# Shaping a minibinder against an NYN domain

A tyrosine sits between hydrophobic side chains and an arginine on a helical face of the NYN domain-containing protein from the Patescibacteria group, the target of this 67-residue minibinder. All structures and binding outcomes described here came from computation, and none was measured.

Target sequence: MSNQILNFNAKEINWQQWGRIVVFINVANVVYSLRDLGWRMDYKKLQSYFQTQAKLVDIYFYYSTQKDNNGQANLLAMLARRGFRLAVKEVKIITIGKNEVMYKGNCDVELTIDMIDIMPAYDTAVLLSGDSDFAPLVKYVQRRGKRVIVVSTRGHIGRELIQAADRFIWFNWFKNIWNFEA

Starting binder: MSIYEDNAEFLRRVFGTAVAVKFLRRRYRRGILSKKDAVELLREILEKVTDPEDRRFVIEVLREVEQ

Structure prediction before any mutation:
């Protein structure tokens, strides 16, 4: 009956047709992706956007921080006061070869648990991440009657995630809306 | 099968035992999952898990729930 044609270049979204919305922000992936695109996200503008355009339930903010990054405490406190759901985890740097390091300690597990745990509260999850490791999660919640919109970049989204999502949106569609310096 | 059993098994298969156990503990602490159901589901996980570290964690959470 339904035909899902994934056309990811929409400039106008009728959020009301997606029902109750929860936004899941994989901050490390967003920061990494937007650095390549030349802008930074203002999370207050993102919140205001969804508050005015959608039936916004909650925004989950998954932040990974390195030791000695005290400048982020003010951001996290401000987001908490604005009602963001925060998950914070320390990232560890692991040397795995000569001049090669790995960053360990991400929030993918916490995000996954939360998206499953709160399924009764939403109709559509908006996932700000292009990480294809989330494709099984997307398919899982879809089997339980939920929809997933993925927001990411062309250069950083996996094919499996594009194919799984109900809709894919490029970050640059939101540049004039969510950019910190806009 | 209950929705909690389905979710815990998905998490265990895809993300590992520790994740499934954390999911059940959170639902229990929030009052959504009863003590009886939490114990039952945690014991079912314990029956499937052979890794000593994972088994130790399941037992630790069982002790918390059964207090």
């Amino acid at each position: 009956m339904s035909n899902q044609i994934l056309n990811f270049n929409a400039k106008e979204i009728n959020w009301q047709q997606w029902g109750r919305i929860v936004v899941f922000i994989n901050v490390a992936n967003v920061v990494y992706s937007l650095r390549d695109l030349g802008w930074r996200m203002d999370y207050k503008k993102l919140q205001s956007y969804f508050q005015t355009q959608a039936k916004l339930v909650d925004i989950y903010f998954y932040y990974s921080t390195q030791k000695d990054n005290n400048g982020q405490a003010n951001l996290l406190a401000m987001l908490a006061r604005r009602g963001f759901r925060l998950a914070v985890k320390e990232v560890k740097i692991i040397t795995i070869g000569k001049n090669e390091v790995m960053y360990k300690g991400n929030c993918d597990v916490e995000l996954t648990i939360d998206m499953i745990d709160i399924m009764p509260a939403y109709d559509t999850a908006v996932l700000l991440s292009g990480d294809s490791d989330f494709a099984p999660l997307v398919k899982y919640v879809q089997r339980r009657g939920k929809r997933v919109i993925v927001v990411s970049t062309r250069g950083h989204i996996g094919r499996e995630l594009i194919q799984a999502a109900d809709r894919f949106i490029w970050f640059n569609w939101f540049k004039n809306i969510w950019n910190f310096e806009a | 099968m209950s929705i909690y059993e389905d979710n815990a098994e998905f998490l265990r298969r895809v993300f590992g035992t520790a994740v499934a156990v954390k999911f059940l503990r959170r639902r229990y602490r929030r009052g959504i999952l009863s003590k009886k159901d939490a114990v039952e589901l945690l014991r079912e996980i314990l029956e499937k898990v052979t890794d000593p570290e994972d088994r130790r964690f399941v037992i630790e959470v069982l002790r918390e729930v059964e207090q």

Initially, the binder's first helix lay against target T112, I116, P136, Y140 and R144, while its second reached V109, I113, D114, I116 and D117. Residues numbered above 67 always belong to the target. Each trial mutated the parent, meaning the best design so far.

## Trial 1: Position 26

Changing R to P at position 26 was predicted to be deleterious. In the second helix, R26 had formed a salt bridge with target D114. Proline removed that charge and probably distorted the helix, and the variant could not be placed reliably on the target.

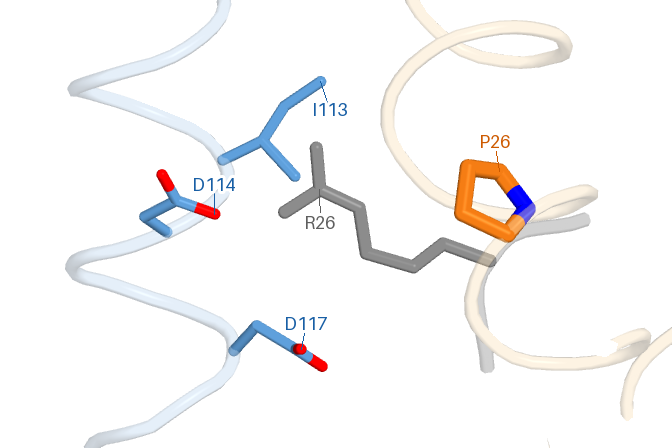
R to P at position 26, overlaid on the parent's pose near I113, D114 and D117, with the old side chain gray, the new one orange and target residues blue. Here and below, any dashes link polar atoms that lie close in one sampled model; the text counts only contacts that most of the models share.

## Trial 2: Positions 11 and 26

With L to I at position 11 and R to M at position 26, the binder was predicted to bind more weakly. Its orientation was uncertain. Methionine could not replace the salt bridge to D114, and isoleucine may have fitted target I116 less well than leucine had. Either could have been responsible.

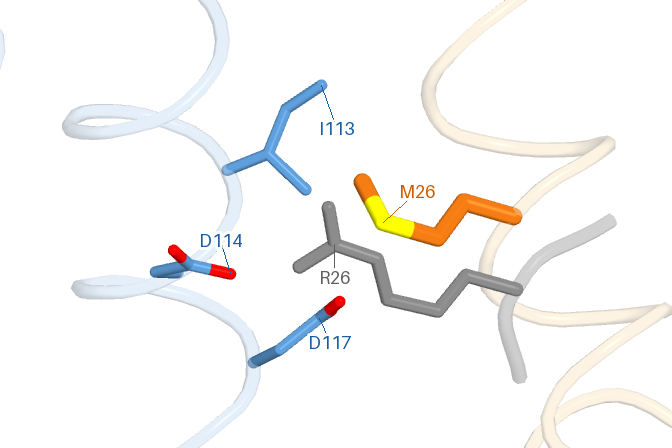
R to M at position 26, with target I113, D114 and D117.

## Trial 3: Positions 12 and 27

Combining R to F at position 12 with R to K at position 27 was predicted to destabilize the complex. No dependable pose emerged. R12 had made no lasting target contact, whereas R27 had gripped D117 through packing, a salt bridge and a hydrogen bond to its backbone. Lysine kept the charge but perhaps lacked the necessary geometry, although its effect was not isolated.

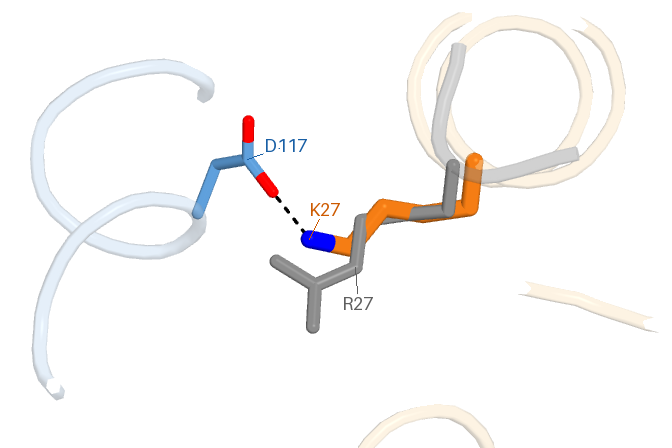
R to K at position 27, with target D117.

## Trial 4: Positions 32 and 67

The mutations I to V at position 32 and Q to S at position 67 were predicted to be neutral. Neither loop residue had steadily touched the target, which was consistent with the unchanged outcome. The variant's placement was doubtful, however, and the parent was retained.

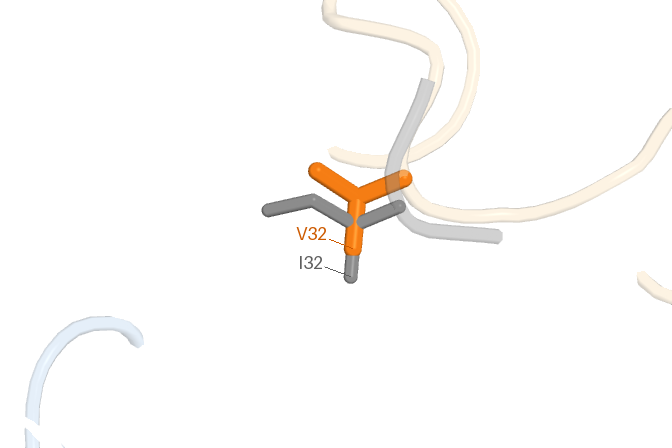
I to V at position 32, with no target residue close enough to draw.

## Trial 5: Position 7

A change of N to F at position 7 was predicted to make the design bind worse. In the first helix, N7 had rested on target I116 and Y140 and hydrogen-bonded to the tyrosine. Phenylalanine had no polar group for that side-chain bond, a plausible reason why no clear binding mode appeared.

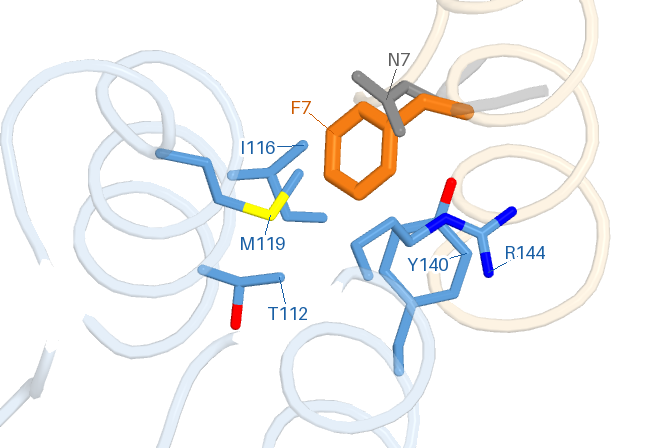
N to F at position 7, overlaid on the parent's pose near target I116, Y140 and R144.

## Trial 6: Positions 15 and 27

Together, F to S at position 15 and R to N at position 27 were predicted to be deleterious. Serine gave up the ring that had covered target T112, and asparagine gave up the charge that had paired with D117. Both losses may have contributed to the poorly defined complex.

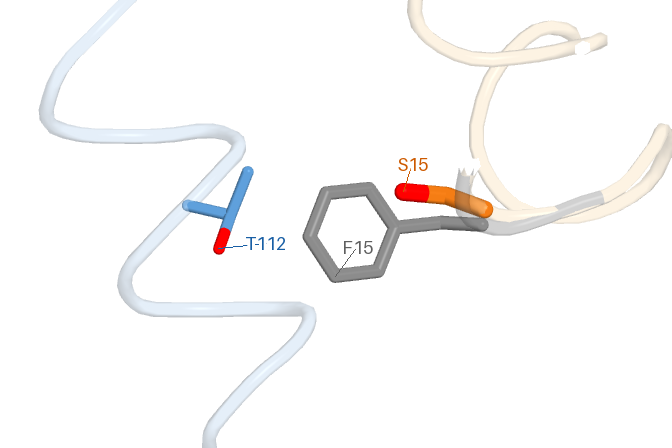
F to S at position 15, overlaid on the parent's pose near target T112.

## Trial 7: Positions 6 and 15

Together, D to E at position 6 and F to Y at position 15 were predicted to be strongly beneficial. This variant became the parent.

The longer E6 kept the salt bridge to target R144 and also packed against it, although the backbone bond from position 6 to Y140 disappeared. Y15 still covered T112, but now also met L137 and hydrogen-bonded to the backbones of D133 and L137. Its hydroxyl plausibly anchored the ring, though the two mutations were not tested separately. Elsewhere, binder V14 settled against P136, and binder K22 came near the like-charged K89.

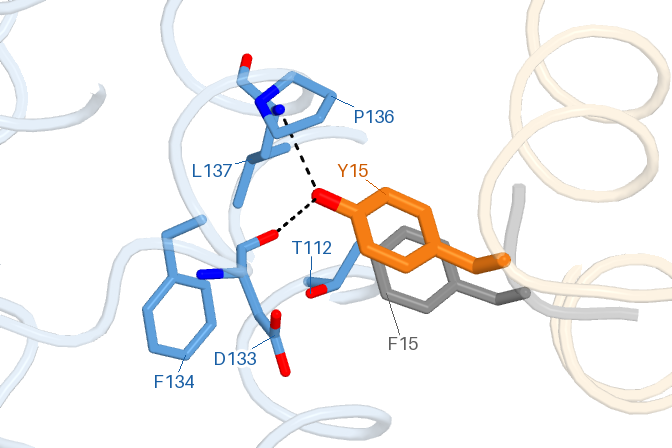
F to Y at position 15, with target T112, D133, P136 and L137.

## Trial 8: Positions 22 and 23

The variant carrying K to I at position 22 and F to K at position 23 was predicted to bind far more weakly. It had no trustworthy pose. Removing the positive charge near K89 might have helped, but the second mutation replaced a ring resting on target I113 with a charged chain. That mismatch seemed the likelier cause.

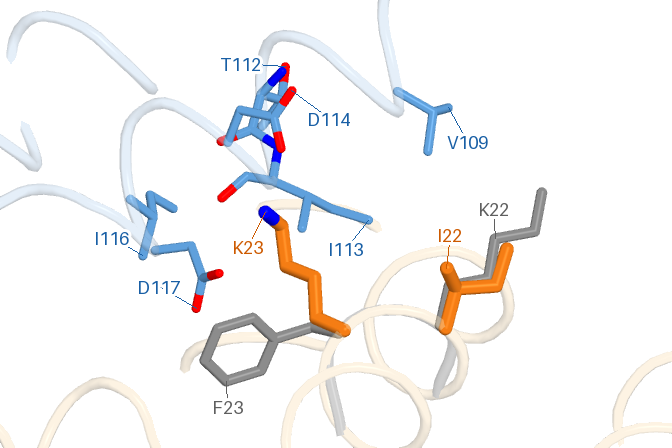
F to K at position 23 and K to I at position 22, overlaid on the parent's pose near target V109, I113 and D117.

## Trial 9: Position 7

Changing N to H at position 7 was predicted to stabilize the complex, and the mutation was carried forward. Histidine preserved the packing on target I116 and Y140 and the hydrogen bonding to Y140, while E6 stopped packing against R144. The contacts alone did not explain the gain. Possibly the imidazole supplied a broader surface while remaining polar, as phenylalanine could not.

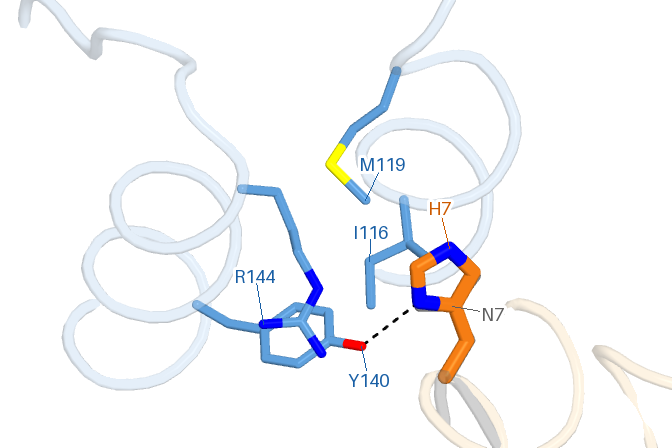
N to H at position 7, with target I116, M119, Y140 and R144.

## Trial 10: Positions 11 and 30

Pairing L to K at position 11 with R to L at position 30 was predicted to be severely deleterious. The first mutation put a charge where leucine had met hydrophobic I116, and the second removed a salt bridge to D117. Either mismatch could explain why the binder found no convincing position.

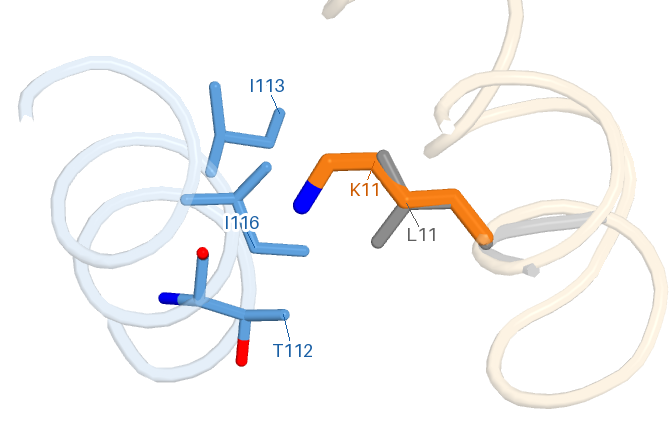
L to K at position 11, overlaid on the parent's pose near target T112, I113 and I116.

## Trial 11: Positions 49 and 67

Introducing V to T at position 49 and Q to S at position 67 was predicted to leave binding essentially unchanged. Both loop positions lacked persistent target contacts before and after, so the polar replacements apparently had little to act on. Neither was kept.

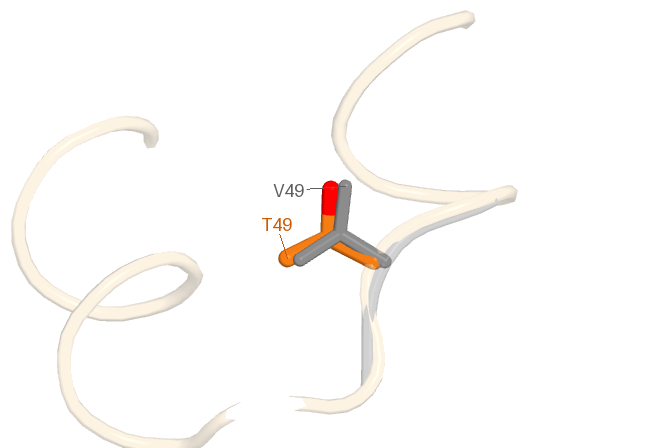
V to T at position 49, with no target residue close enough to draw.

## Trial 12: Position 7

With H to M at position 7, the design was predicted to bind much worse. Methionine still lay against target I116 and Y140, but the hydrogen bonds to Y140 vanished. Asparagine and histidine had each outperformed a nonpolar replacement, suggesting that packing alone was insufficient here.

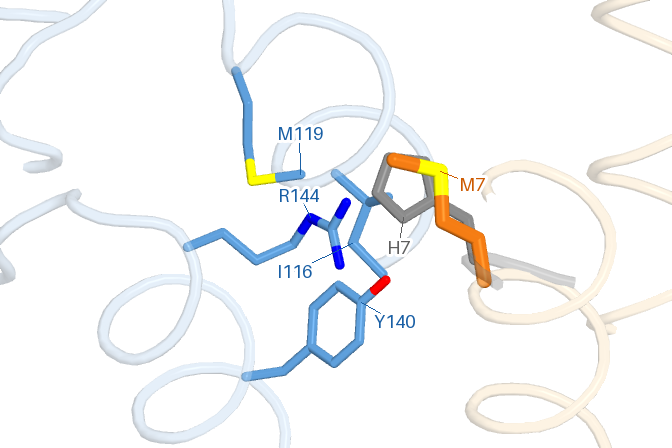
H to M at position 7, with target I116, M119, Y140 and R144.

## Trial 13: Positions 14 and 32

The variant with V to A at position 14 and I to A at position 32 was predicted to bind more tightly, and it became the parent. A14 only grazed target P136, against which binder Y15 now packed. H7 lost its backbone bond to Y140 but kept its side-chain bond. The smaller A14 may have let the tyrosine settle closer, although an indirect effect of A32, in a loop without steady target contact, could not be excluded.

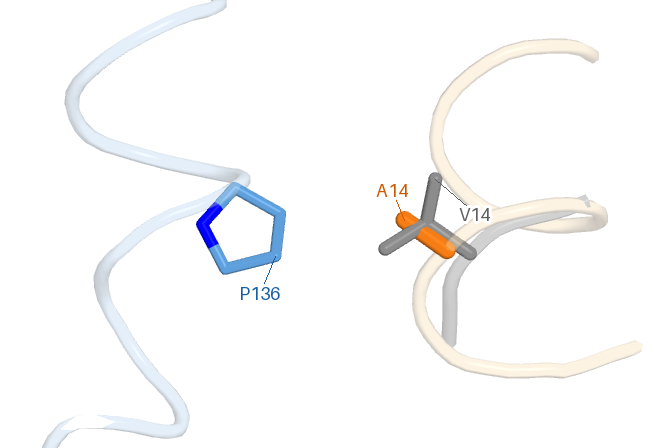
V to A at position 14, with target P136.

## Trial 14: Positions 10 and 26

Combining F to M at position 10 with R to K at position 26 was predicted to destabilize the complex greatly. In the first helix, F10 had spanned target I116, P136, L137 and Y140, whereas methionine reached only P136 and Y140. K26 kept the salt bridge to D114 but lost the packing on I113 that R26 had by then acquired. Both changes thinned the hydrophobic contact, which probably explained the decline.

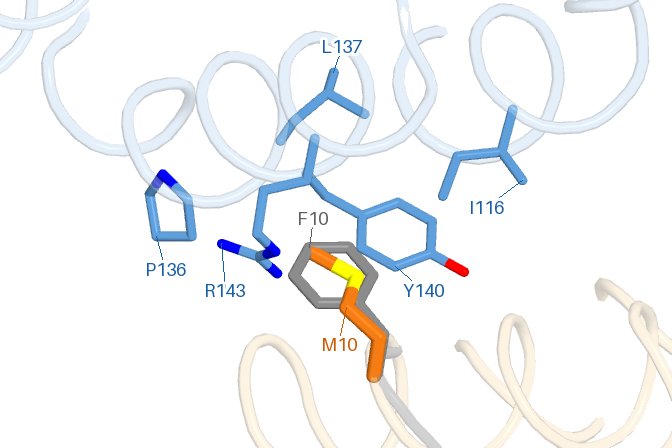
F to M at position 10, with target I116, P136, L137 and Y140.

## Trial 15: Positions 10 and 26

The pair F to W at position 10 and R to K at position 26 was predicted to be deleterious. K26 again reached D114 but not I113. W10 kept target I116, P136 and Y140 but missed L137. Binder H7 gained contact with M119, while Y15 lost its packing on P136 and its bonds to the D133 and L137 backbones, perhaps displaced by the larger ring. With K26 common to both trials, tryptophan appeared less costly than methionine.

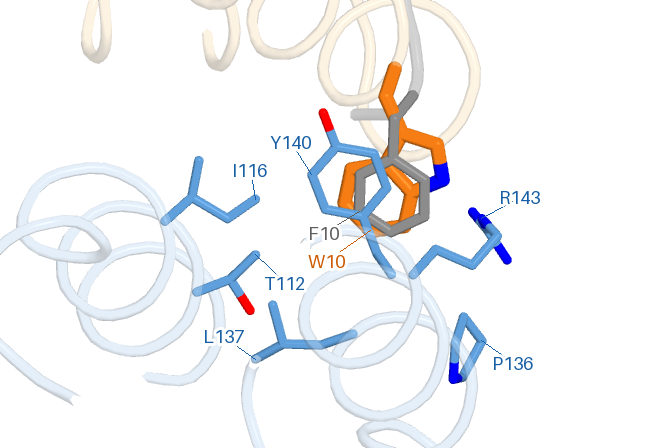
F to W at position 10, with target I116, P136, L137 and Y140.

## Trial 16: Positions 23 and 26

With F to L at position 23 and R to L at position 26, the design was predicted to bind far worse. Its arrangement on the target was unresolved. Both original residues had covered I113, and R26 had also paired with D114. The leucines probably supplied too little reach, and neither offered a charge.

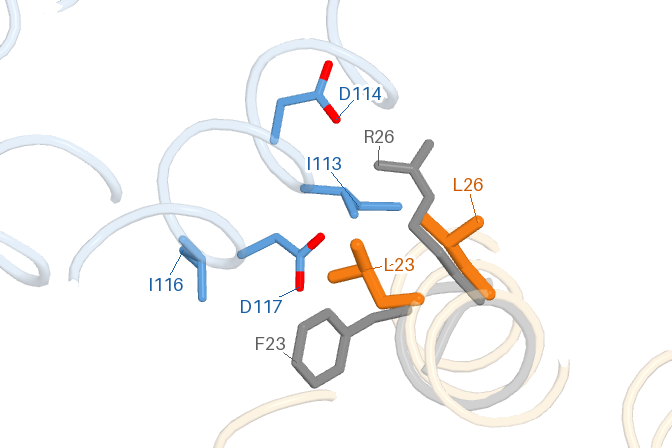
F to L at position 23 and R to L at position 26, overlaid on the parent's pose near target I113, D114 and D117.

## The resulting design

The best design came from trial 13 and carried E6, H7, A14, Y15 and A32. It was predicted to bind far better than the starting binder, with a confidently modelled interface.

Final binder: MSIYEEHAEFLRRAYGTAVAVKFLRRRYRRGALSKKDAVELLREILEKVTDPEDRRFVIEVLREVEQ

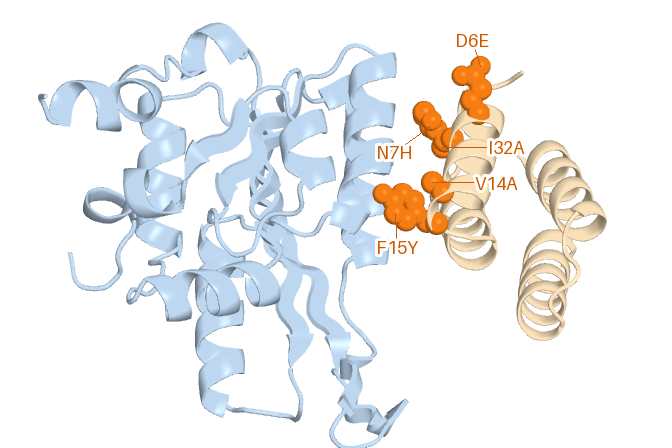
The final complex, with the target pale blue, the binder pale orange and side chains that differ from the start as orange spheres.

## What the predictions favored

On the binder's first helix, the predictions favored histidine at position 7, able to both pack against and hydrogen-bond to target Y140. They favored phenylalanine at 10 across I116, P136, L137 and Y140, and leucine at 11 against I116. Tyrosine at 15 reached the D133 and L137 backbones, with a small residue beside it at 14, while glutamate at 6 paired with R144.

On the second helix, V19 and F23 covered target I113, and arginines at 26, 27 and 30 met D114 and D117. Apart from position 7, these preferences rested largely on paired mutations and modelled contacts.

The changes to avoid were nonpolar side chains at 7, a slimmer or bulkier residue at 10, charges at 11 or 23, proline at 26, and replacement of the three arginines, even by lysine where that was tried.